The target is an ArsR family transcriptional regulator from Ignicoccus, possibly just one domain of the protein. The binder is a nanobody, numbered sequentially along its chain rather than by an antibody scheme.

Target sequence: MGTDKTRTWRSRPLAFMIYNLITAKGSVKLSELQESLSYVPPFKDAGISKTELLKALMYLELNGLVHVRRDRSDYIITLLEKAPSQS

Starting nanobody: QVQLVETGGGLVQPGGSLKLSCAASGSTSSISARGWYRQAPGKQRELVATMLDDGLIISEDSVKGRFTISRDNAKNTVYLQMNSLKPEDTAVYYCNAKDWISFSKHYWGQGTQVTVSS

Predicted complex (target, then binder):
Amino acid sequence: MGTDKTRTWRSRPLAFMIYNLITAKGSVKLSELQESLSYVPPFKDAGISKTELLKALMYLELNGLVHVRRDRSDYIITLLEKAPSQS
Amino acid sequence: QVQLVETGGGLVQPGGSLKLSCAASGSTSSISARGWYRQAPGKQRELVATMLDDGLIISEDSVKGRFTISRDNAKNTVYLQMNSLKPEDTAVYYCNAKDWISFSKHYWGQGTQVTVSS
Repeated sequence: MGTDKTRTWRSRPLAFMIYNLITAKGSVKLSELQESLSYVPPFKDAGISKTELLKALMYLELNGLVHVRRDRSDYIITLLEKAPSQS
Repeated sequence: QVQLVETGGGLVQPGGSLKLSCAASGSTSSISARGWYRQAPGKQRELVATMLDDGLIISEDSVKGRFTISRDNAKNTVYLQMNSLKPEDTAVYYCNAKDWISFSKHYWGQGTQVTVSS
């Protein structure tokens, strides 16, 4: 009967989608995320700004799900090995 | 290592203003972003506003137009001007500095209480 509790960052659709993309790759650059997301229907017509991407990543980072590292003019995002939710 | 000291919190009426200051000391050459987070009772800590070292400002939608982040590099200090304050802004405000060069290291201040109440 039990279900996993709703995570706070999951109510942020962009953060949830980014997390799923990163779990497949282990790490990704911000430029790669921006490119990949430009083809996804919720963002295809409007695009997605660097500011919105970084805000979503900061919430993932605050929740202990990713590390963010600056690499010159880009950012590298690495998946942490924490489980997203327990109990 | 980096030390952060916040000042400027307090009690203010709705519609009022406060200016928070965060002075940094120590080795700040690797700090890539500085800003504020806040935590209201019973809630998770959330982003308020942060400024990257290239000047990019990232802020939560609920504070846009009311809160302005700025910096004084000579004093190694970041400011948060808070205008049109609402009861929902009541929280402990934490200064934050991010070392994104050394894998997401965060430095936090001790927090300063902001209370918006009649």

The site centres on a helical stretch of the target, from K50 to N63, and the strand residues H67 to R70 and Y75, with a few residues near the N-terminus also involved. Every structure and binding effect here is a computed prediction and may be mistaken. Each step changes the nanobody and is compared with the baseline, the best design up to that point.

What does L52P do in CDR2?

Result: The design ranks worse. The nanobody's L52 only grazes the target's L54, M58 and Y75, yet with proline there the prediction finds no reliable way to dock the two proteins. Proline restricts the backbone and removes an amide hydrogen, so it may distort CDR2.

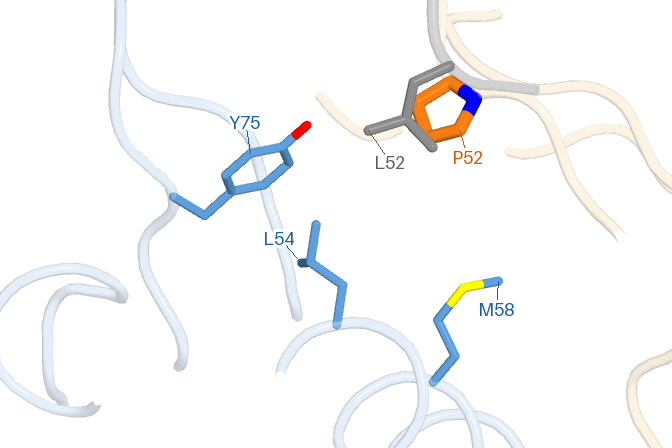
L52P beside the target's L54, M58 and Y75, with the old side chain gray, the new one orange and target residues blue. The close-ups each come from a single predicted structure, whose polar contacts are dashed; a bond that most other predictions lack is treated as absent in the text.

How does S32D fare in CDR1?

Result: The modelled interface improves. The serine has no consistent contact with the target, whereas the aspartate forms a salt bridge with the target's R70. Pairing a negative charge with that arginine is the likely benefit, and S32D joins the baseline.

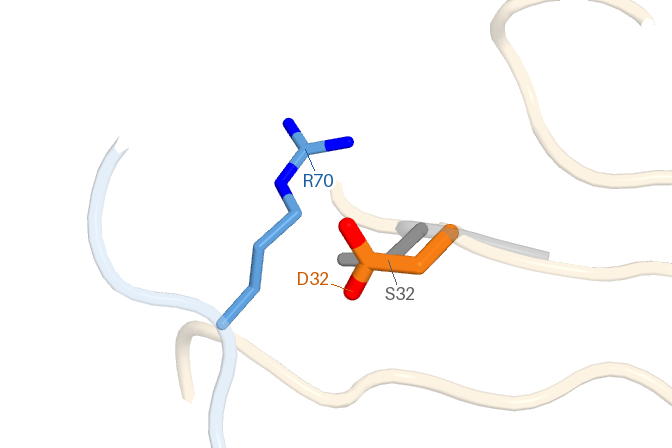
S32D with the target's R70.

What happens with S104N in CDR3?

Result: It comes out far behind in the prediction. The serine rests against the target's H67, while asparagine only brushes E61, H67 and L80. The nanobody's W100 also loses its hydrogen bond and packing with the target's E61, though it gains a contact with R69. The larger side chain probably displaces the loop.

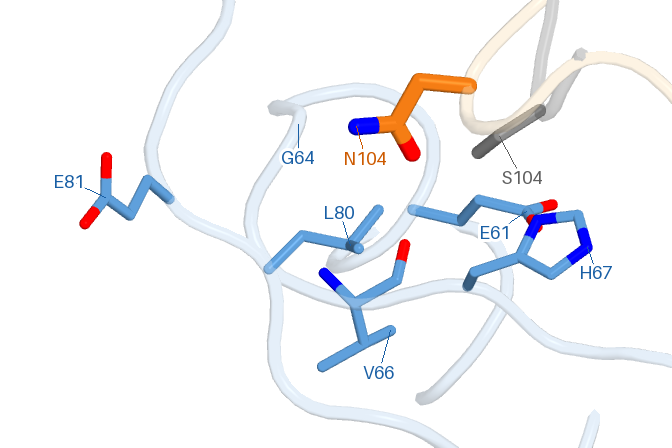
S104N near the target's E61, H67 and L80, with the old binder laid onto the new pose.

What about I58L, a swap between isomers in CDR2?

Result: This ranks far worse. Isoleucine lies against the target's T51, L54, K55 and M58; leucine keeps the first three but misses M58. The nanobody's L47 and E60 also lose contacts with the target's Y59, and its W100 loses the hydrogen bond to E61. The two side chains are equally large and similarly hydrophobic, so the branching pattern seems to decide the fit.

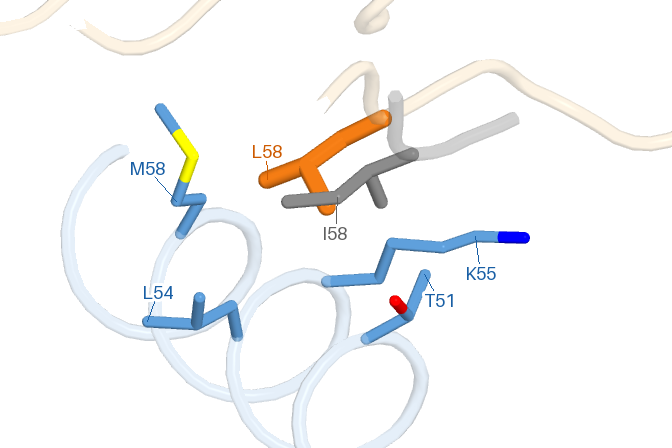
I58L against the target's T51, L54, K55 and M58.

How does S104G compare?

Result: The modelled interface deteriorates. Glycine replaces serine's packing on the target's H67 with a backbone hydrogen bond, but the nanobody's D32 loses its salt bridge to R70, and its W100 again loses the bond to E61. With both a larger and a smaller residue behind it, serine may be the right size to hold this loop in place.

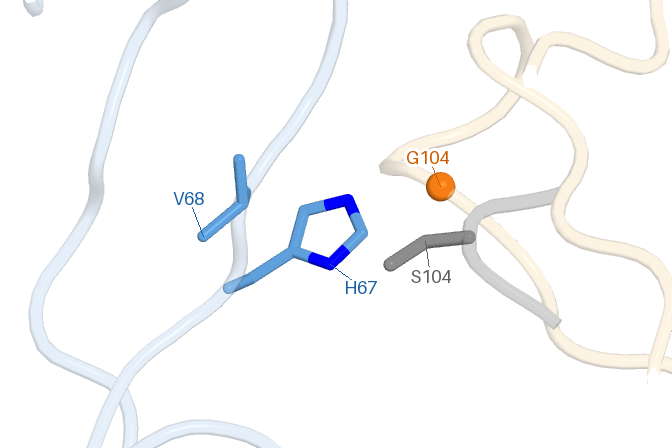
S104G beside the target's H67 and V68.

What does H106S do, further along CDR3?

Result: It comes out ahead in the prediction. Histidine packs against the target's E61 and hydrogen-bonds to it, while serine hardly reaches it. Elsewhere, the nanobody's L47 gains a contact with the target's M58. Giving up a bulky ring may let the surrounding interface settle more closely. H106S is carried forward alongside S32D.

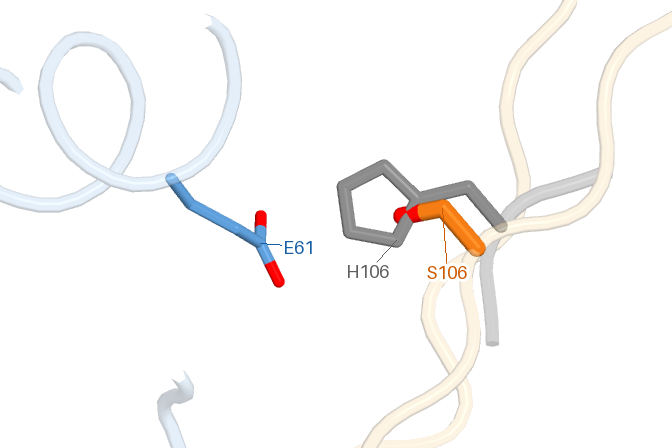
H106S with the target's E61.

Does S59T in CDR2 make a difference?

Result: The ranking is about the same. Serine and threonine both hydrogen-bond to the target's K55 through their backbone, which presumably leaves the extra methyl group with little to do. The baseline keeps serine.

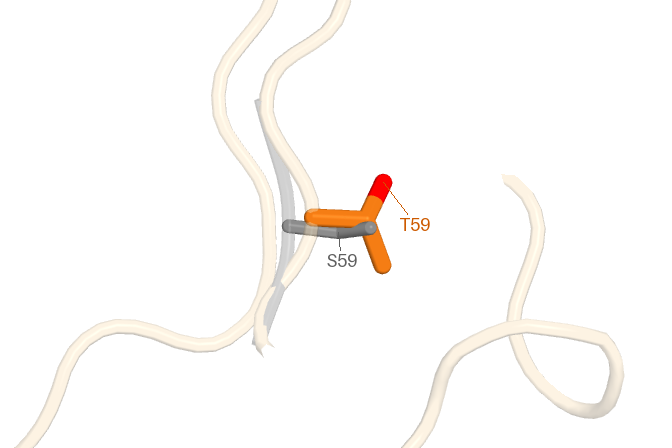
S59T, with no target residue close enough to be drawn.

What follows from W100F in CDR3?

Result: The modelled interface deteriorates sharply. Tryptophan packs on the target's M58, E61, V68 and Y75, hydrogen-bonds to E61 and pairs backbone to backbone with R70. Phenylalanine keeps that pairing and lies against V68, R69, R70 and Y75, but loses M58 and E61. Its smaller ring, which has no NH to donate, apparently cannot span the gap from strand to helix.

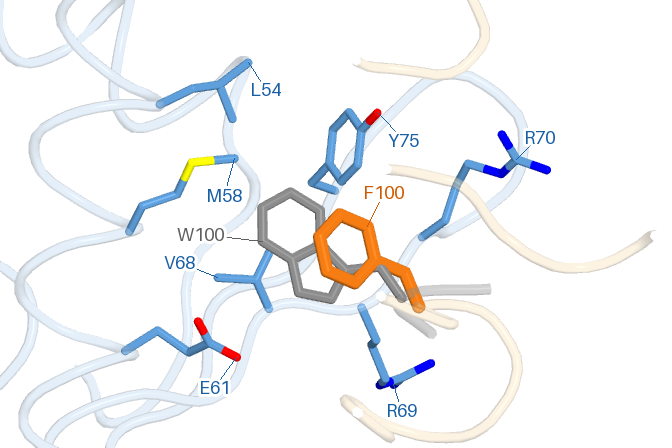
W100F among the target's L54, M58, E61, V68, R69, R70 and Y75.

How does T50V/S102Y do, changing CDR2 and CDR3 together?

Result: The pair ranks better. Valine packs on the target's M58 as threonine did, and position 102 has no consistent target contact before or after. The nanobody's E60 gains a salt bridge to the target's K55, while its Q44 stops packing on T8. Replacing a hydroxyl with a methyl could suit the methionine, but neither change is tested alone, so the credit cannot be assigned. Both enter the baseline.

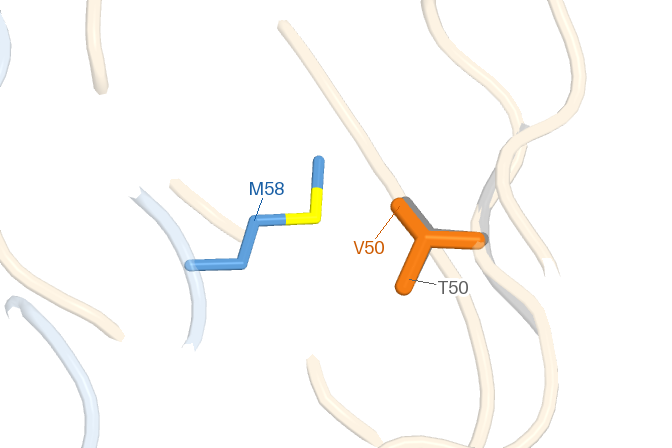
T50V with the target's M58.

What is the effect of I101S in CDR3?

Result: The prediction hardly moves. Isoleucine just skims the target's R69 and R70, and serine skims only R69. A few contacts elsewhere drop out, including the new salt bridge to K55, with no clear cost. This side chain seems to contribute little, and the change is not kept.

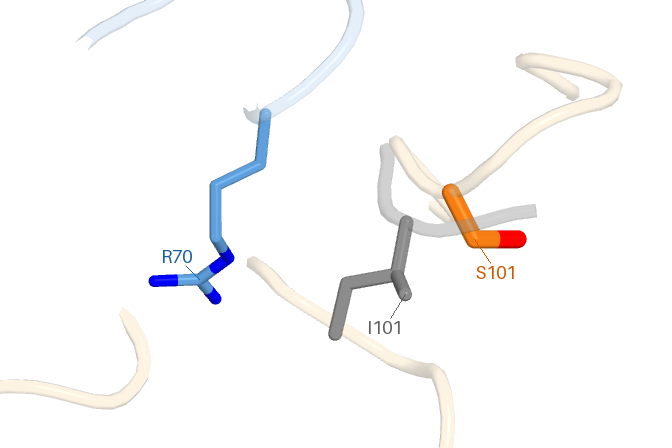
I101S near the target's R70.

What does S59T do on the current baseline?

Result: It again ranks about level. The backbone bond to the target's K55 persists, although the nanobody's E46 and E60 no longer pack on the target's Y59. Serine stays.

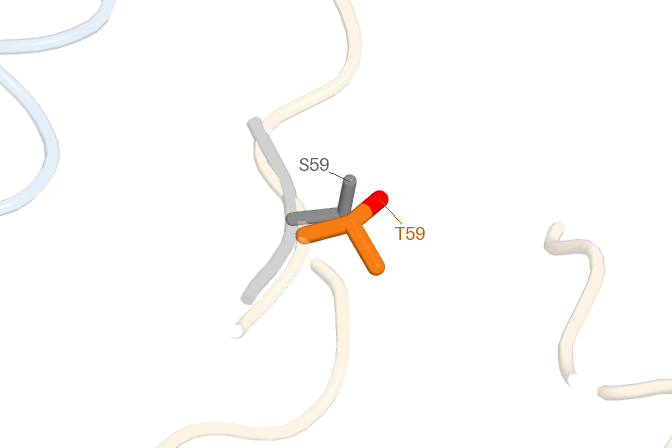
S59T on the updated baseline, with no target residue near enough to show.

And K105R in CDR3?

Result: The modelled interface is essentially unchanged. Neither side chain holds a contact with the target, and the positive charge is conserved, so lysine remains.

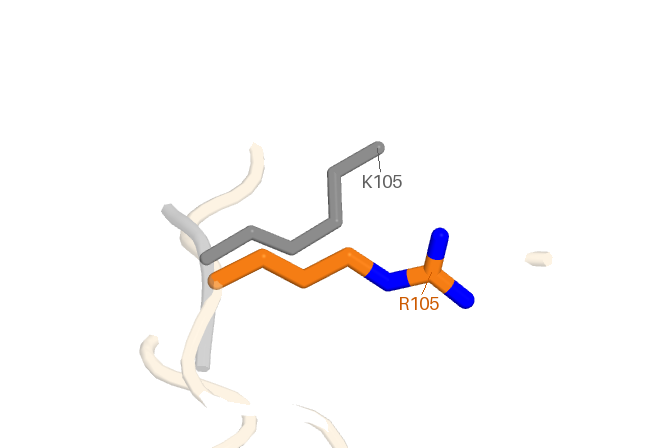
K105R, with no target residue within drawing range.

How does F103Y fare in the same loop?

Result: It comes out neither ahead nor behind. Neither ring engages the target consistently, so the added hydroxyl has no evident partner. The nanobody's Q44 loses a hydrogen bond to the target's T8 with little consequence, and the baseline stands.

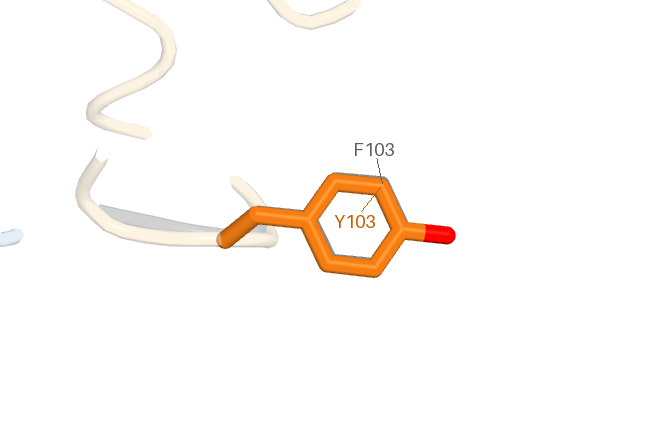
F103Y, with no target residue close enough to appear.

What happens when S59T/I101S are combined?

Result: Together they rank about the same as the baseline. The nanobody's T59 keeps the backbone bond to the target's K55, and its S101 only grazes R69 and R70. Some contacts with the target's T8, K55 and Y59 disappear elsewhere, but two individually neutral changes stay neutral, and neither is adopted.

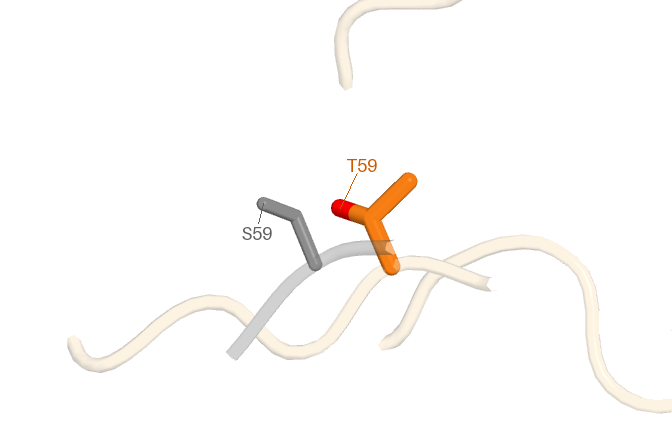
S59T from the paired change, with no target residue near enough to draw.

What does S106Y do in CDR3?

Result: The design falls far behind in the prediction. Where serine scarcely touches the target's E61, tyrosine packs on it and hydrogen-bonds to it, much as histidine did. The nanobody's D53 gains a salt bridge to R70, but its W100, R45 and Q44 lose contacts with the target's L54, L62 and T8, respectively. Both rings tried here trail serine, suggesting that bulk costs more than a direct bond to E61 repays.

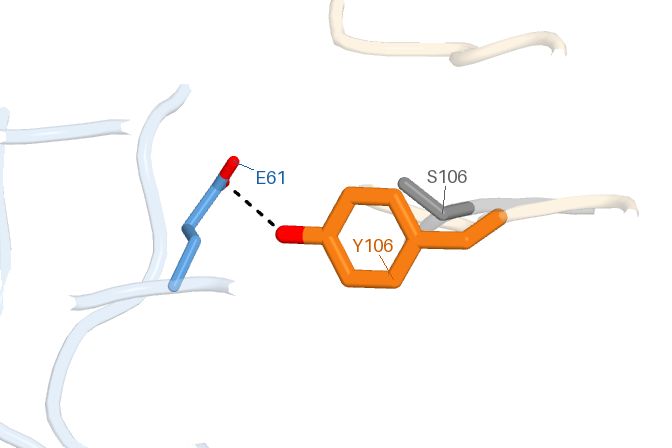
S106Y with the target's E61.

How does W100M compare with the baseline?

Result: It ranks far worse. Methionine retains the backbone pairing with the target's R70 and the packing on Y75, but gives up tryptophan's contacts with L54, M58, E61 and V68. The nanobody's S104 picks up a hydrogen bond to E61, which evidently does not compensate. Like phenylalanine, methionine lacks both the broad indole surface and its NH, so these steps cannot separate the two contributions.

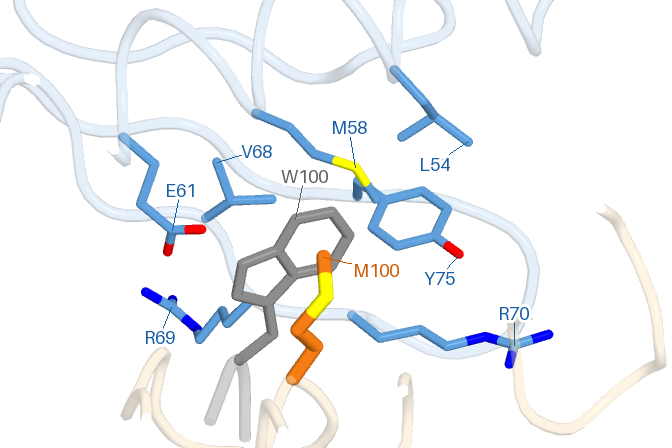
W100M among the target's L54, M58, E61, V68, R69, R70 and Y75.

The best design overall is S32D/T50V/S102Y/H106S. It ranks far better than the starting nanobody, and its interface is predicted with confidence.

Final nanobody: QVQLVETGGGLVQPGGSLKLSCAASGSTSSIDARGWYRQAPGKQRELVAVMLDDGLIISEDSVKGRFTISRDNAKNTVYLQMNSLKPEDTAVYYCNAKDWIYFSKSYWGQGTQVTVSS

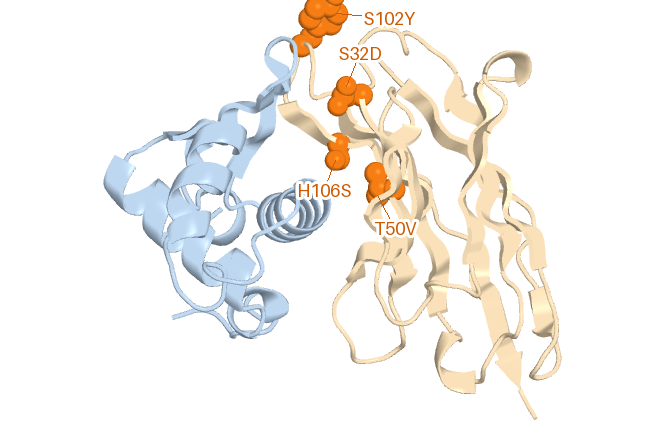
The whole final complex, with the target pale blue, the binder pale orange and the side chains that differ from the start as orange spheres.

So what does this target want from a binder? The predictions favor close hydrophobic packing around the target's L54 and M58. That means tryptophan at nanobody position 100, bridging helix and strand while bonding to the target's E61 and R70, and isoleucine at position 58, lying along the helix. The nanobody's L47 and V50 also cover M58, though the valine is only tested together with S102Y. Its framework residues Y37, R45 and W108 enclose the target's L62, a contact that no step probes directly.

Around that core, the modelled interface pairs acidic nanobody residues with the target's basic ones: D32 with R70, E60 with R12 and K55, and D61 with K55. Only the first is isolated by a change. In CDR3, the predictions favor serine at both 104 and 106, while nanobody positions 59, 101, 103 and 105 tolerate the changes tried.

They disfavor proline at nanobody position 52, leucine at 58, smaller replacements for W100, asparagine or glycine at 104, and a bulky ring at 106, even one that offers the target an extra hydrogen bond.